The target is a BMP family ABC transporter substrate-binding protein from a Chloroflexota bacterium.

Target sequence: MARVGMEGWWALLLLMAGLMAACGEPGAAPDSAKTHVCIATNADGLASHTFNQLAITGARGAGAQVQIVASHATSDYLSSLQRCATAHPDLVIAISPDMATAVWRAAQLHQTQRFALVDATPIDDNGQPVDLGNVADLLFKQQEPAYLVGALAGLMEKEKVGNASHNVLGILGANHGPAVDPYIAGFIAGARSTDPGVIVKLTYSDSQDPAFCKQLGITQISGGADIVFEVTGRCASGYIDAAYDASVYAIGSNNDEAFVSPAVITSALKRVDHVVGLTVQRLEAGQFRGGQQIFSVQEDATGFTMPSSIVPQDVINQVLDIRVKIRNGVIVPPDTIPPGV

Starting minibinder sequence: MVDDIDYEKVKPIFELFDRYGFFWAYDPPDEDGNFSIEALREDRRGREIGYINLKFNAETYELVSAEIRLYGDREENERLVKELFELLEEIRRR

Backbone model:
């Protein structure tokens, strides 16, 4: 490792920057009028496509003065939120369902502080959802992006693109319930809308162990599935890995998962950056309110990631057209799974 | 306030990270009274091409440690390191 000296470069004084009398009016004080946002991250880190990075990008893009308090473990969440709140920013933003109980506690301890919670509702000590007047729950119509990637999957099967020749789709859900089932409902409806004869194999996992979910994927693929859609948590990597090992395709959820595996051809997308930006704008307009706020294609809050090169441009264009029809109310993706699936 | 530090003293570091495309976060003072600034840069495929973690004494603003890993374009990285050291020297003088 080379040793670098710190000498020599300071030899000249700072140039007198062209201080121009033409700047007759100094700008407004830098900190006056700006909306102040404190983001308490969850433990996912700052890597691209995390909800942490997207929330930061959205708040900065809206012109807010943004302070970030990083959490590195679940045990940090309450203290991070309280560090934000004691500074009395205009808004404290928390990230994802894993912060839901910490937000419930912090919002009660700081009842005059405004909070926003990305992609969840606060949850009390009994595991029950609770609407709080000082917490905006930033939720997504997840059936919309699921419908889009479902339609993509249906077109891939119908046109027999690449290895998608069996006309069979696999779906793995983490559990029955409102966080998962609307994704599944939207995906099935989207796939059937572009390929009415498509066969769907739906499985729910009882485990978040990647090896367990890999086995479930192997079973579906052995049964013919050649595009698989995951709506899972920590076990998603195992399910996607089953697709990779078999040279079939996977579709991710929530954010861009192309990075997890080359098998991922697209992901159902929640545009957290857009939603956070809108929330800052609504706050600035005096329109902040607590409770559930459900974002959709109307707010440009849902979509899909740029698909891999194996997806034909014609397929992409048809899915983009479907997104327009959802935006215009011509297509309304369902949020309940049809009977007999 | 959330800040246990004088934000204006370290603001030029945040601005440098913004100019070089780093994503950054401030970590509040730890048990030893040191705060840190963590910054990450990735290529288009999400691979790390830069990581910088600077730790400062929250009372004196003395640099306690620096972890620097840079893998991308050599000329850009040399400019970044030069500018960073200039800022660190300015903070030390104040």
């Amino acid at each position: 490792m080379a040793r670098v000296g710190m000498e020599g470069w300071w030899a000249l004084l700072l140039l007198m920057a062209g201080l121009m009398a033409a700047c007759g009016e100094p700008g407004a004080a830098p900190d006056s009028a700006k909306t102040h946002v404190c983001i308490a991250t969850n433990a996912d880190g700052l890597a691209s496509h995390t909800f942490n990075q997207l929330a930061i990008t959205g708040a900065r893009g809206a012109g807010a003065q943004v302070q970030i308090v990083a959490s590195h473990a679940t045990s940090d969440y309450l203290s991070s939120l309280q560090r934000c709140a004691t500074a009395h920013p205009d808004l404290v933003i928390a990230i994802s369902p894993d912060m839901a109980t910490a937000v419930w506690r912090a919002a009660q301890l700081h009842q005059t502080q405004r909070f926003a919670l990305v992609d969840a509702t606060p949850i009390d000590d009994n595991g029950q959802p609770v609407d709080l007047g000082n917490v905006a729950d930033l939720l997504f119509k997840q059936q919309e992006p699921a419908y889009l990637v479902g339609a993509l999957a249906g077109l891939m099967e119908k046109e027999k693109v690449g290895n998608a020749s069996h006309n069979v789709l696999g779906i793995l859900g983490a559990n029955h319930g409102p966080a998962v089932d609307p994704y599944i409902a939207g995906f099935i409806a989207g796939a059937r809308s572009t390929d009415p004869g498509v066969i769907v194999k739906l499985t729910y996992s009882d485990s978040q162990d990647p090896a367990f979910c890999k086995q479930l994927g192997i079973t579906q693929i052995s049964g013919g599935a050649d595009i698989v859609f995951e709506v899972t948590g920590r076990c998603a990597s195992g399910y996607i890995d089953a697709a990779y090992d078999a040279s079939v395709y996977a579709i991710g959820s929530n954010n861009d998962e192309a990075f997890v595996s080359p098998a991922v051809i697209t992901s159902a997308l929640k545009r957290v950056d857009h939603v956070v930006g809108l929330t800052v704008q609504r706050l600035e307009a005096g329109q902040f309110r607590g409770g559930q706020q459900i974002f959709s294609v109307q707010e440009d809050a849902t979509g899909f990631t740029m698909p891999s090169s194996i997806v034909p441009q014609d397929v992409i264009n048809q899915v983009l057209d479907i997104r327009v029809k959802i935006r215009n109310g011509v297509i309304v993706p369902p949020d309940t799974i049809p009977p007999g699936v | 306030m959330v800040d246990d530090i004088d934000y204006e003293k370290v603001k030029p570091i945040f601005e440098l990270f913004d100019r070089y495309g780093f994503f950054w976060a401030y970590d509040p003072p730890d048990e030893d009274g040191n705060f840190s600034i963590e910054a990450l840069r990735e290529d288009r495929r999400g691979r790390e091409i830069g990581y910088i973690n600077l730790k400062f004494n929250a009372e004196t603003y003395e640099l306690v440690s620096a972890e620097i890993r840079l893998y991308g374009d050599r000329e850009e990285n040399e400019r970044l390191v030069k500018e960073l050291f200039e800022l660190l020297e300015e903070i030390r003088r104040r």

All structures and binding effects here are predicted from computer models, not measured.

Does Val2→Leu in the binder help or hurt? It helps, by prediction. Valine in this loop rests against target Gln67 and Ala87, while the longer leucine reaches Val69 and Arg83. The binder shifts, and its Asp4 meets target Arg83, its Ala25 meets Ala70, and its Asp18 forms a salt bridge with Arg60. The benefit may therefore be spread across the interface. This variant becomes the parent, the design on which further mutations are made.

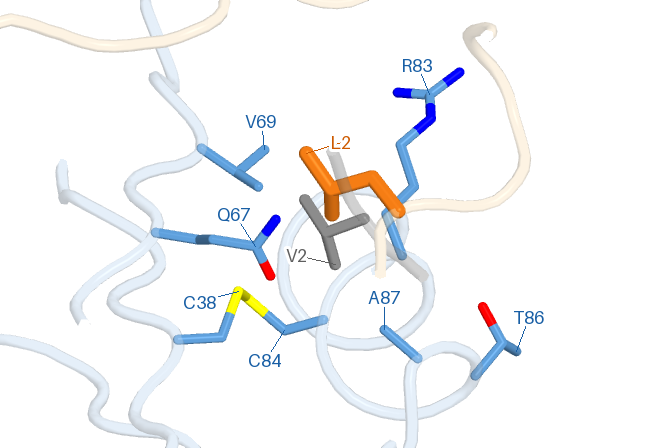
Val2→Leu near target Gln67, Val69, Arg83 and Ala87, with the old side chain gray, the new one orange and target residues blue. The close-ups each come from a single predicted structure, whose polar contacts are dashed; the text goes by what most predictions agree on, which may be fewer bonds.

What is the verdict on Tyr26→Trp + Asp27→Tyr: a help, a hindrance or neither? A large predicted help. Binder Trp26 keeps the strand's backbone hydrogen bonds with target Ile68 and Ala70 and still lies against Val69. Binder position 27 gives up a hydrogen bond to target His72, but its new ring covers Ala70, Ser71 and His72. As the pose adjusts, binder Tyr7 picks up target Gln67, while the Leu2–Val69, Asp4–Arg83 and Ala25–Ala70 contacts go. Broader aromatic packing may explain the gain, though this comparison cannot divide the credit. Both mutations carry forward.

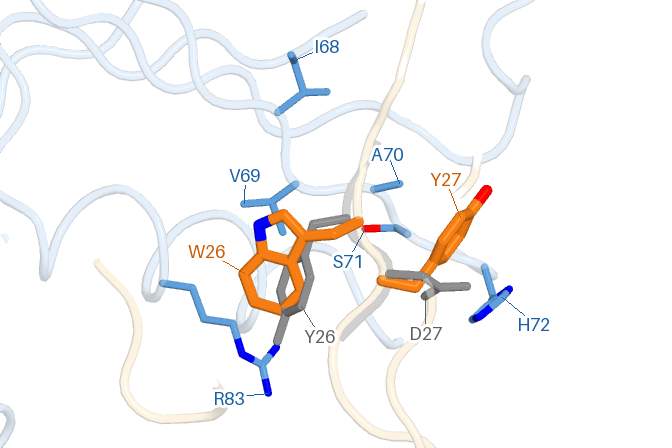
Tyr26→Trp + Asp27→Tyr beside target Ile68 through His72, with the old binder laid onto the new pose.

Does Glu38→Gln + Glu42→Gly do anything to binding? Yes, it is predicted to weaken it greatly. In the parent, binder Glu38 only grazes target Leu46, whereas Glu42 sits against target Ala47 and Ser48 and hydrogen-bonds to Gln53 and the Ser48 backbone. The variant cannot be placed reliably on the target. Glycine removes that side chain and tends to destabilize strands, making it the likelier culprit, although it is not tested alone.

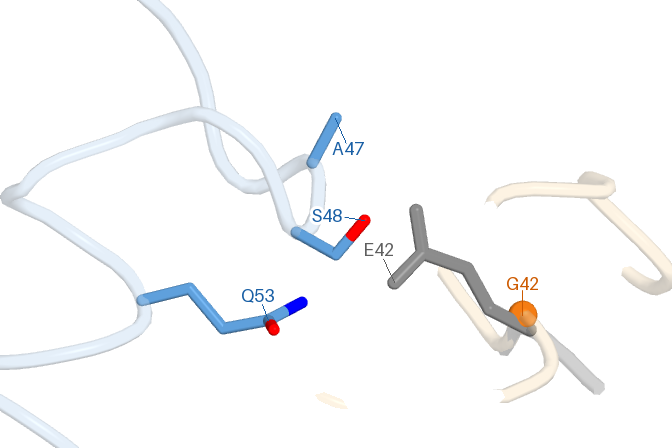
Glu42→Gly near target Ala47, Ser48 and Gln53, with the variant laid onto the parent's pose.

How does Trp26→Tyr compare with the parent? Its predicted affinity falls far short. Tyrosine preserves the backbone bonds to target Ile68 and Ala70 and the contact with Val69, but the binder moves and its Trp24 leaves target Ile68. With these neighbours, including binder Pro28, the larger ring may seat the strand better. The parent keeps Trp26.

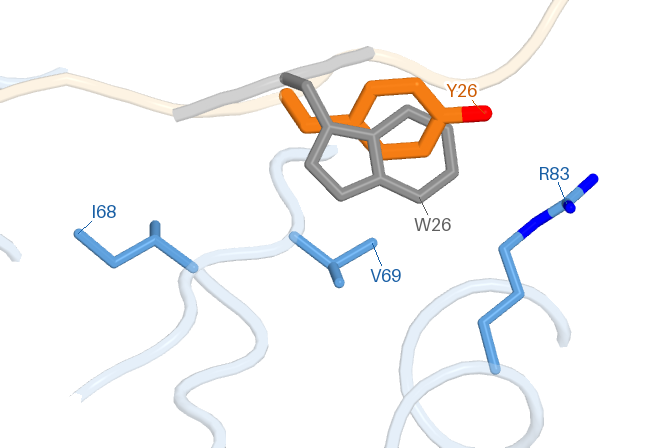
Trp26→Tyr near target Ile68, Val69 and Arg83, with the old binder laid onto the new pose.

Does the Tyr27→His variant bind more tightly or more loosely than the parent? Much more loosely, in the model. Histidine hydrogen-bonds to target His72 and the Ala70 backbone, but lacks tyrosine's packing against Ala70 and Ser71. The binder shifts, separating its Tyr7, Asp18 and Trp24 from target Gln67, Arg60 and Ile68, respectively. New hydrogen bonds must compete with water, and here they apparently fail to repay the lost contacts.

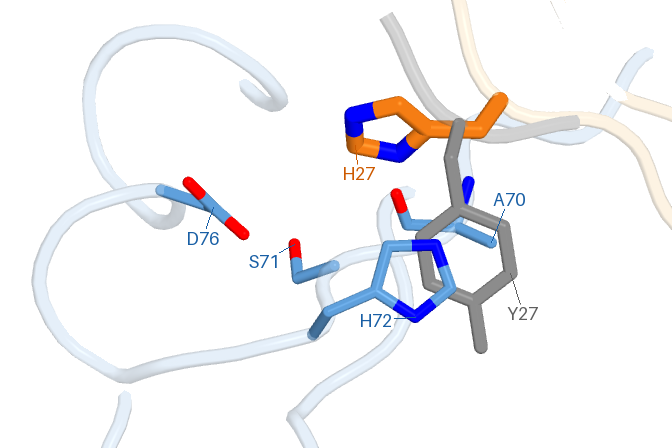
Tyr27→His beside target Ala70, Ser71, His72 and Asp76.

Does Lys9→Thr + Trp26→Leu help or hurt? It hurts predicted binding. Binder position 9, in a helix, has no lasting target contact either way. Leu26 retains the backbone bonds to target Ile68 and Ala70 but no longer lies against Val69. That suggests a ring is useful here, though an indirect effect of Thr9 remains possible.

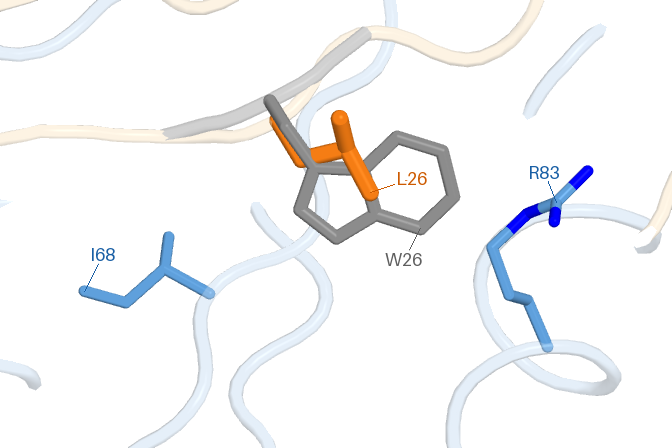
Trp26→Leu near target Ile68 and Arg83, with the old binder laid onto the new pose.

Is Ser36→Val a help, a hindrance or neither? Neither, really: predicted binding is about the same. Valine generally suits strands, but neither residue at this strand position keeps in touch with the target. Although the pose shifts, there is no evident benefit, and the parent keeps serine.

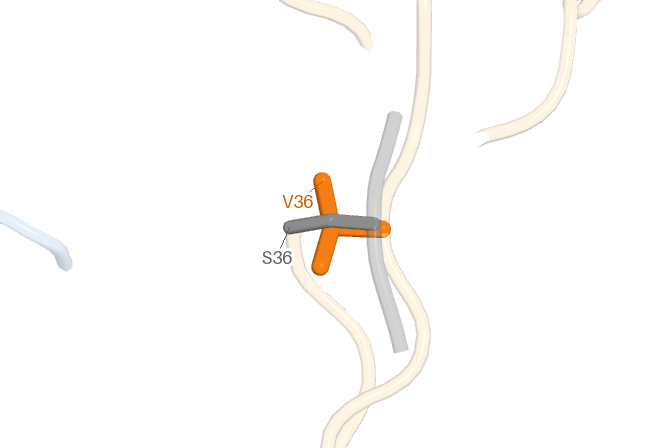
Ser36→Val, with no target residue close enough to draw.

Does Asp6→Glu + Glu42→Tyr affect binding at all? Yes, it sharply weakens the computed binding. Binder loop position 6 makes no stable contact before or after. Tyr42 lies against target Ala47, Ser48 and Gln53 and hydrogen-bonds to the Leu46 and Ser48 backbones. However, glutamate's hydrogen bond to Gln53 is gone, and binder Leu40 loses target Ala47. The ring may be too bulky for this target loop, but the paired mutations leave that uncertain.

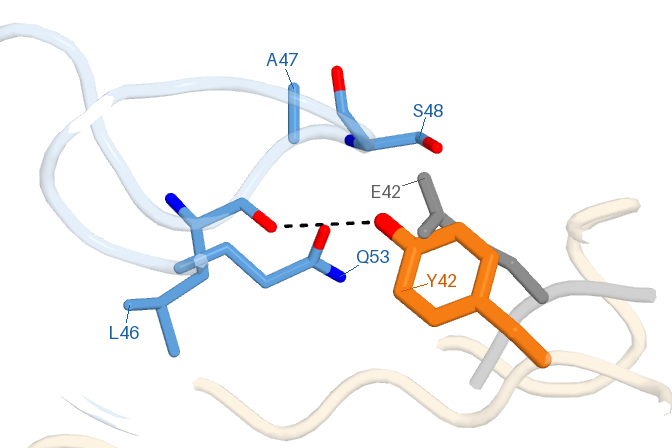
Glu42→Tyr beside target Leu46, Ala47, Ser48 and Gln53.

How does Leu2→Trp + Asp6→Tyr measure up to the parent? It falls well below it in predicted affinity. The parent's Leu2 only brushes target Arg83, and Trp2 makes a similarly faint contact with target His36. Binder position 6 still has no steady partner. The losses appear elsewhere as the pose moves: binder Ala25 leaves target Ile68, and binder Tyr27 leaves Ser71. The contacts do not show which mutation is responsible.

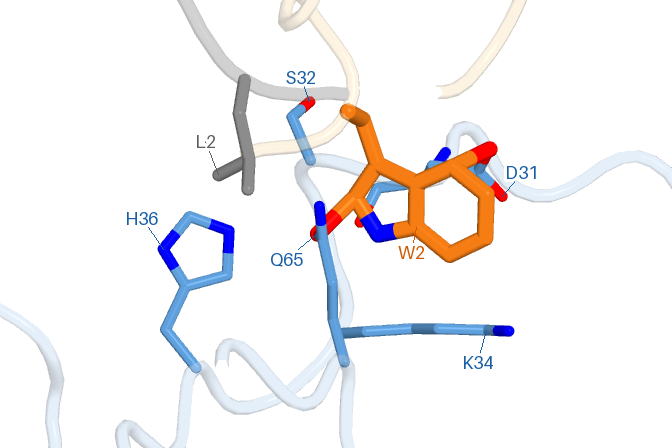
Leu2→Trp near target Lys34, His36 and Gln65, with the old binder laid onto the new pose.

Does Leu2→Val + Ala25→Leu make binding tighter or looser? Far looser, the prediction says, and no dependable pose emerges. In the parent, binder Ala25 tucks its methyl group against target Leu46 and Ile68, right beside the paired backbones. Leucine could crowd that space and push the strands apart. The variant also undoes the earlier favorable mutation at position 2, so Leu25 cannot take all the blame.

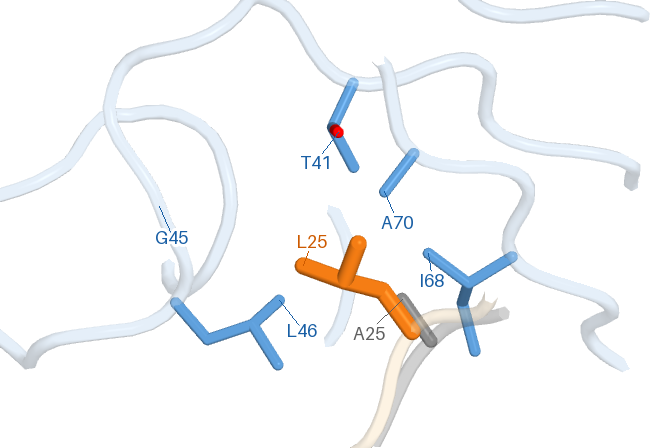
Ala25→Leu near target Leu46, Ile68 and Ala70, with the variant laid onto the parent's pose.

Does Phe23→Leu help or hurt? It hurts a great deal in the prediction. Both side chains contact Gln53 and Ile56 on a target helix, yet the variant adopts a different pose. The local contacts do not explain the drop. Perhaps the flat phenyl ring sets the binder's angle in a way that branched leucine cannot.

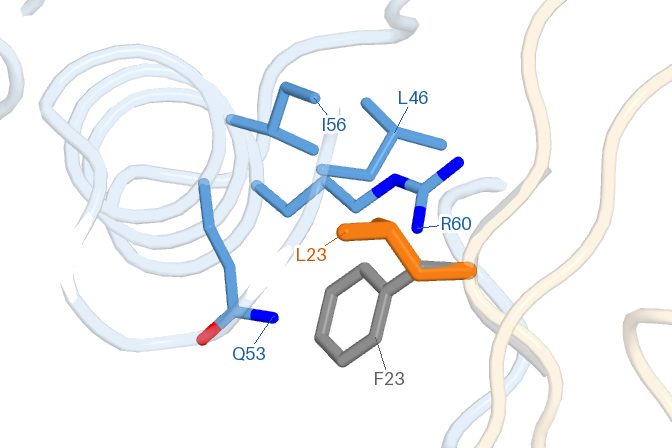
Phe23→Leu near target Leu46, Gln53, Ile56 and Arg60, with the old binder laid onto the new pose.

What about Ala25→Tyr: a help, a hindrance or neither? A severe hindrance to modelled binding. Alanine's fit against target Leu46 and Ile68 gives way to a complex with no well-defined arrangement. This time the mutation stands alone, which strengthens the inference that binder position 25 has little room for a large side chain.

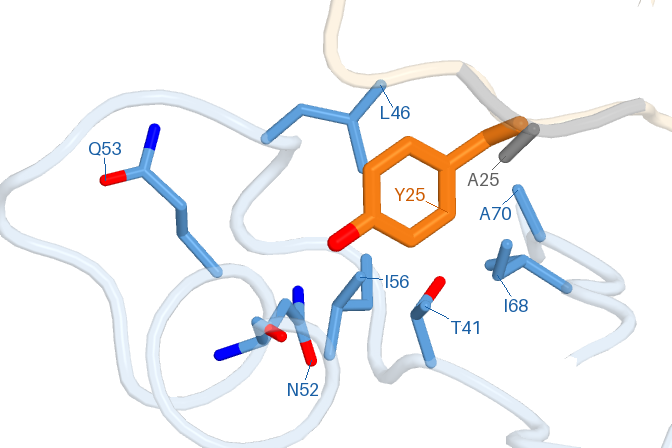
Ala25→Tyr near target Leu46, Ile56, Ile68 and Ala70, with the variant laid onto the parent's pose.

Does Trp26→Tyr + Pro28→Leu do anything to binding? Yes, it is predicted to strengthen it greatly. Binder Leu28 keeps proline's contacts with target Val69 and Arg83 and adds Ser79. Binder Tyr26 maintains the backbone pairing, now lies against target Gln67 and Ile68 as well as Val69, and hydrogen-bonds to Gln67 and Arg83. Binder Asp4 also returns to Arg83.

Trp26→Tyr alone fares much worse, and Leu28 is the only difference between those two variants. Replacing the rigid proline may let the strand settle where tyrosine's hydroxyl finds partners. This variant becomes the parent.

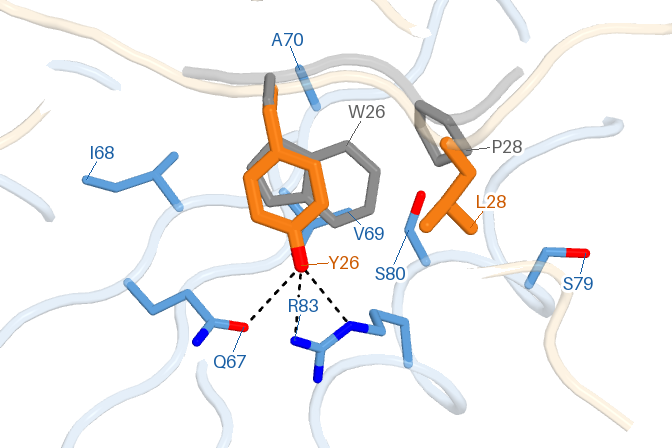
Trp26→Tyr + Pro28→Leu beside target Gln67, Ile68, Val69, Ser79 and Arg83.

How does Tyr7→Met + Leu40→Pro compare with this parent? It falls far short in expected affinity. Binder Tyr7 rests on target Gln67, while methionine only skims Gln67 and Arg83. Binder Pro40 keeps target Leu46 but loses Ala47, and binder Asp4 leaves Arg83. Proline lacks the backbone NH used in strand pairing, so it may also disturb the binder's sheet. Either mutation could contribute, and neither is kept.

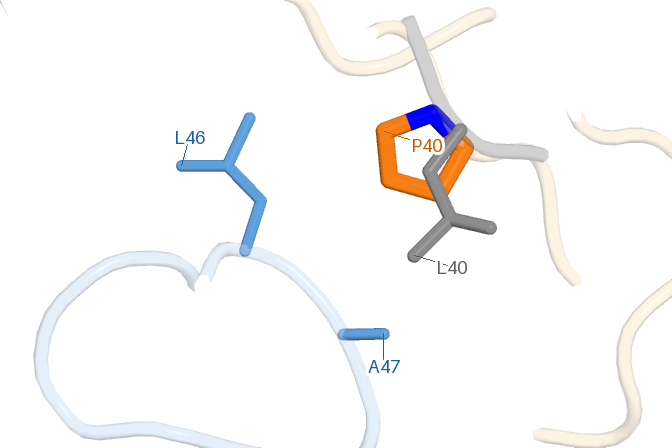
Leu40→Pro beside target Leu46 and Ala47.

The best design overall is the Trp26→Tyr + Pro28→Leu variant, which differs from the start by Val2→Leu + Asp27→Tyr + Pro28→Leu. It is predicted to bind far better than the start, with a confidently modelled interface.

Its sequence: MLDDIDYEKVKPIFELFDRYGFFWAYYLPDEDGNFSIEALREDRRGREIGYINLKFNAETYELVSAEIRLYGDREENERLVKELFELLEEIRRR

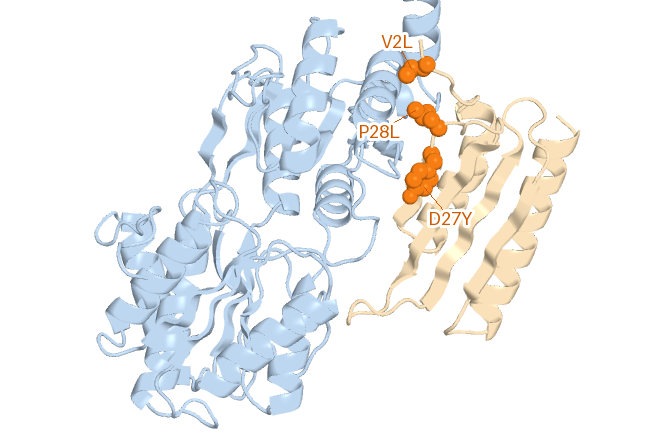
The whole final complex, with the target pale blue, the binder pale orange and side chains that differ from the start as orange spheres.

For this target, the predictions favor a binder strand that pairs its backbone with target Ile68 and Ala70. Along it, they prefer phenylalanine at 23 against target Gln53 and Ile56, a small alanine at 25 against Leu46 and Ile68, and tyrosine at 27 across Ala70 to His72. Binder positions 26 and 28 are best chosen together: tryptophan beats tyrosine at 26 when 28 is proline, but Tyr26 with Leu28 is the best pairing tried, engaging target Gln67, Val69, Ser79 and Arg83.

Around that strand, the favored design holds the target's Leu46 to Ser48 loop with hydrophobic Leu40 and hydrogen-bonding Glu42. Its Leu2 rests on target Gln82 and Arg83 and its Tyr7 on Gln67, while its acidic Asp4 and Asp18 form salt bridges with target Arg83 and Arg60, respectively. The predictions argue most directly against bulk at binder position 25, leucine at 23 and histidine at 27. Less directly, since they come from paired mutations, they discourage glycine or tyrosine at 42, proline at 40, leucine at 26 and tryptophan at 2.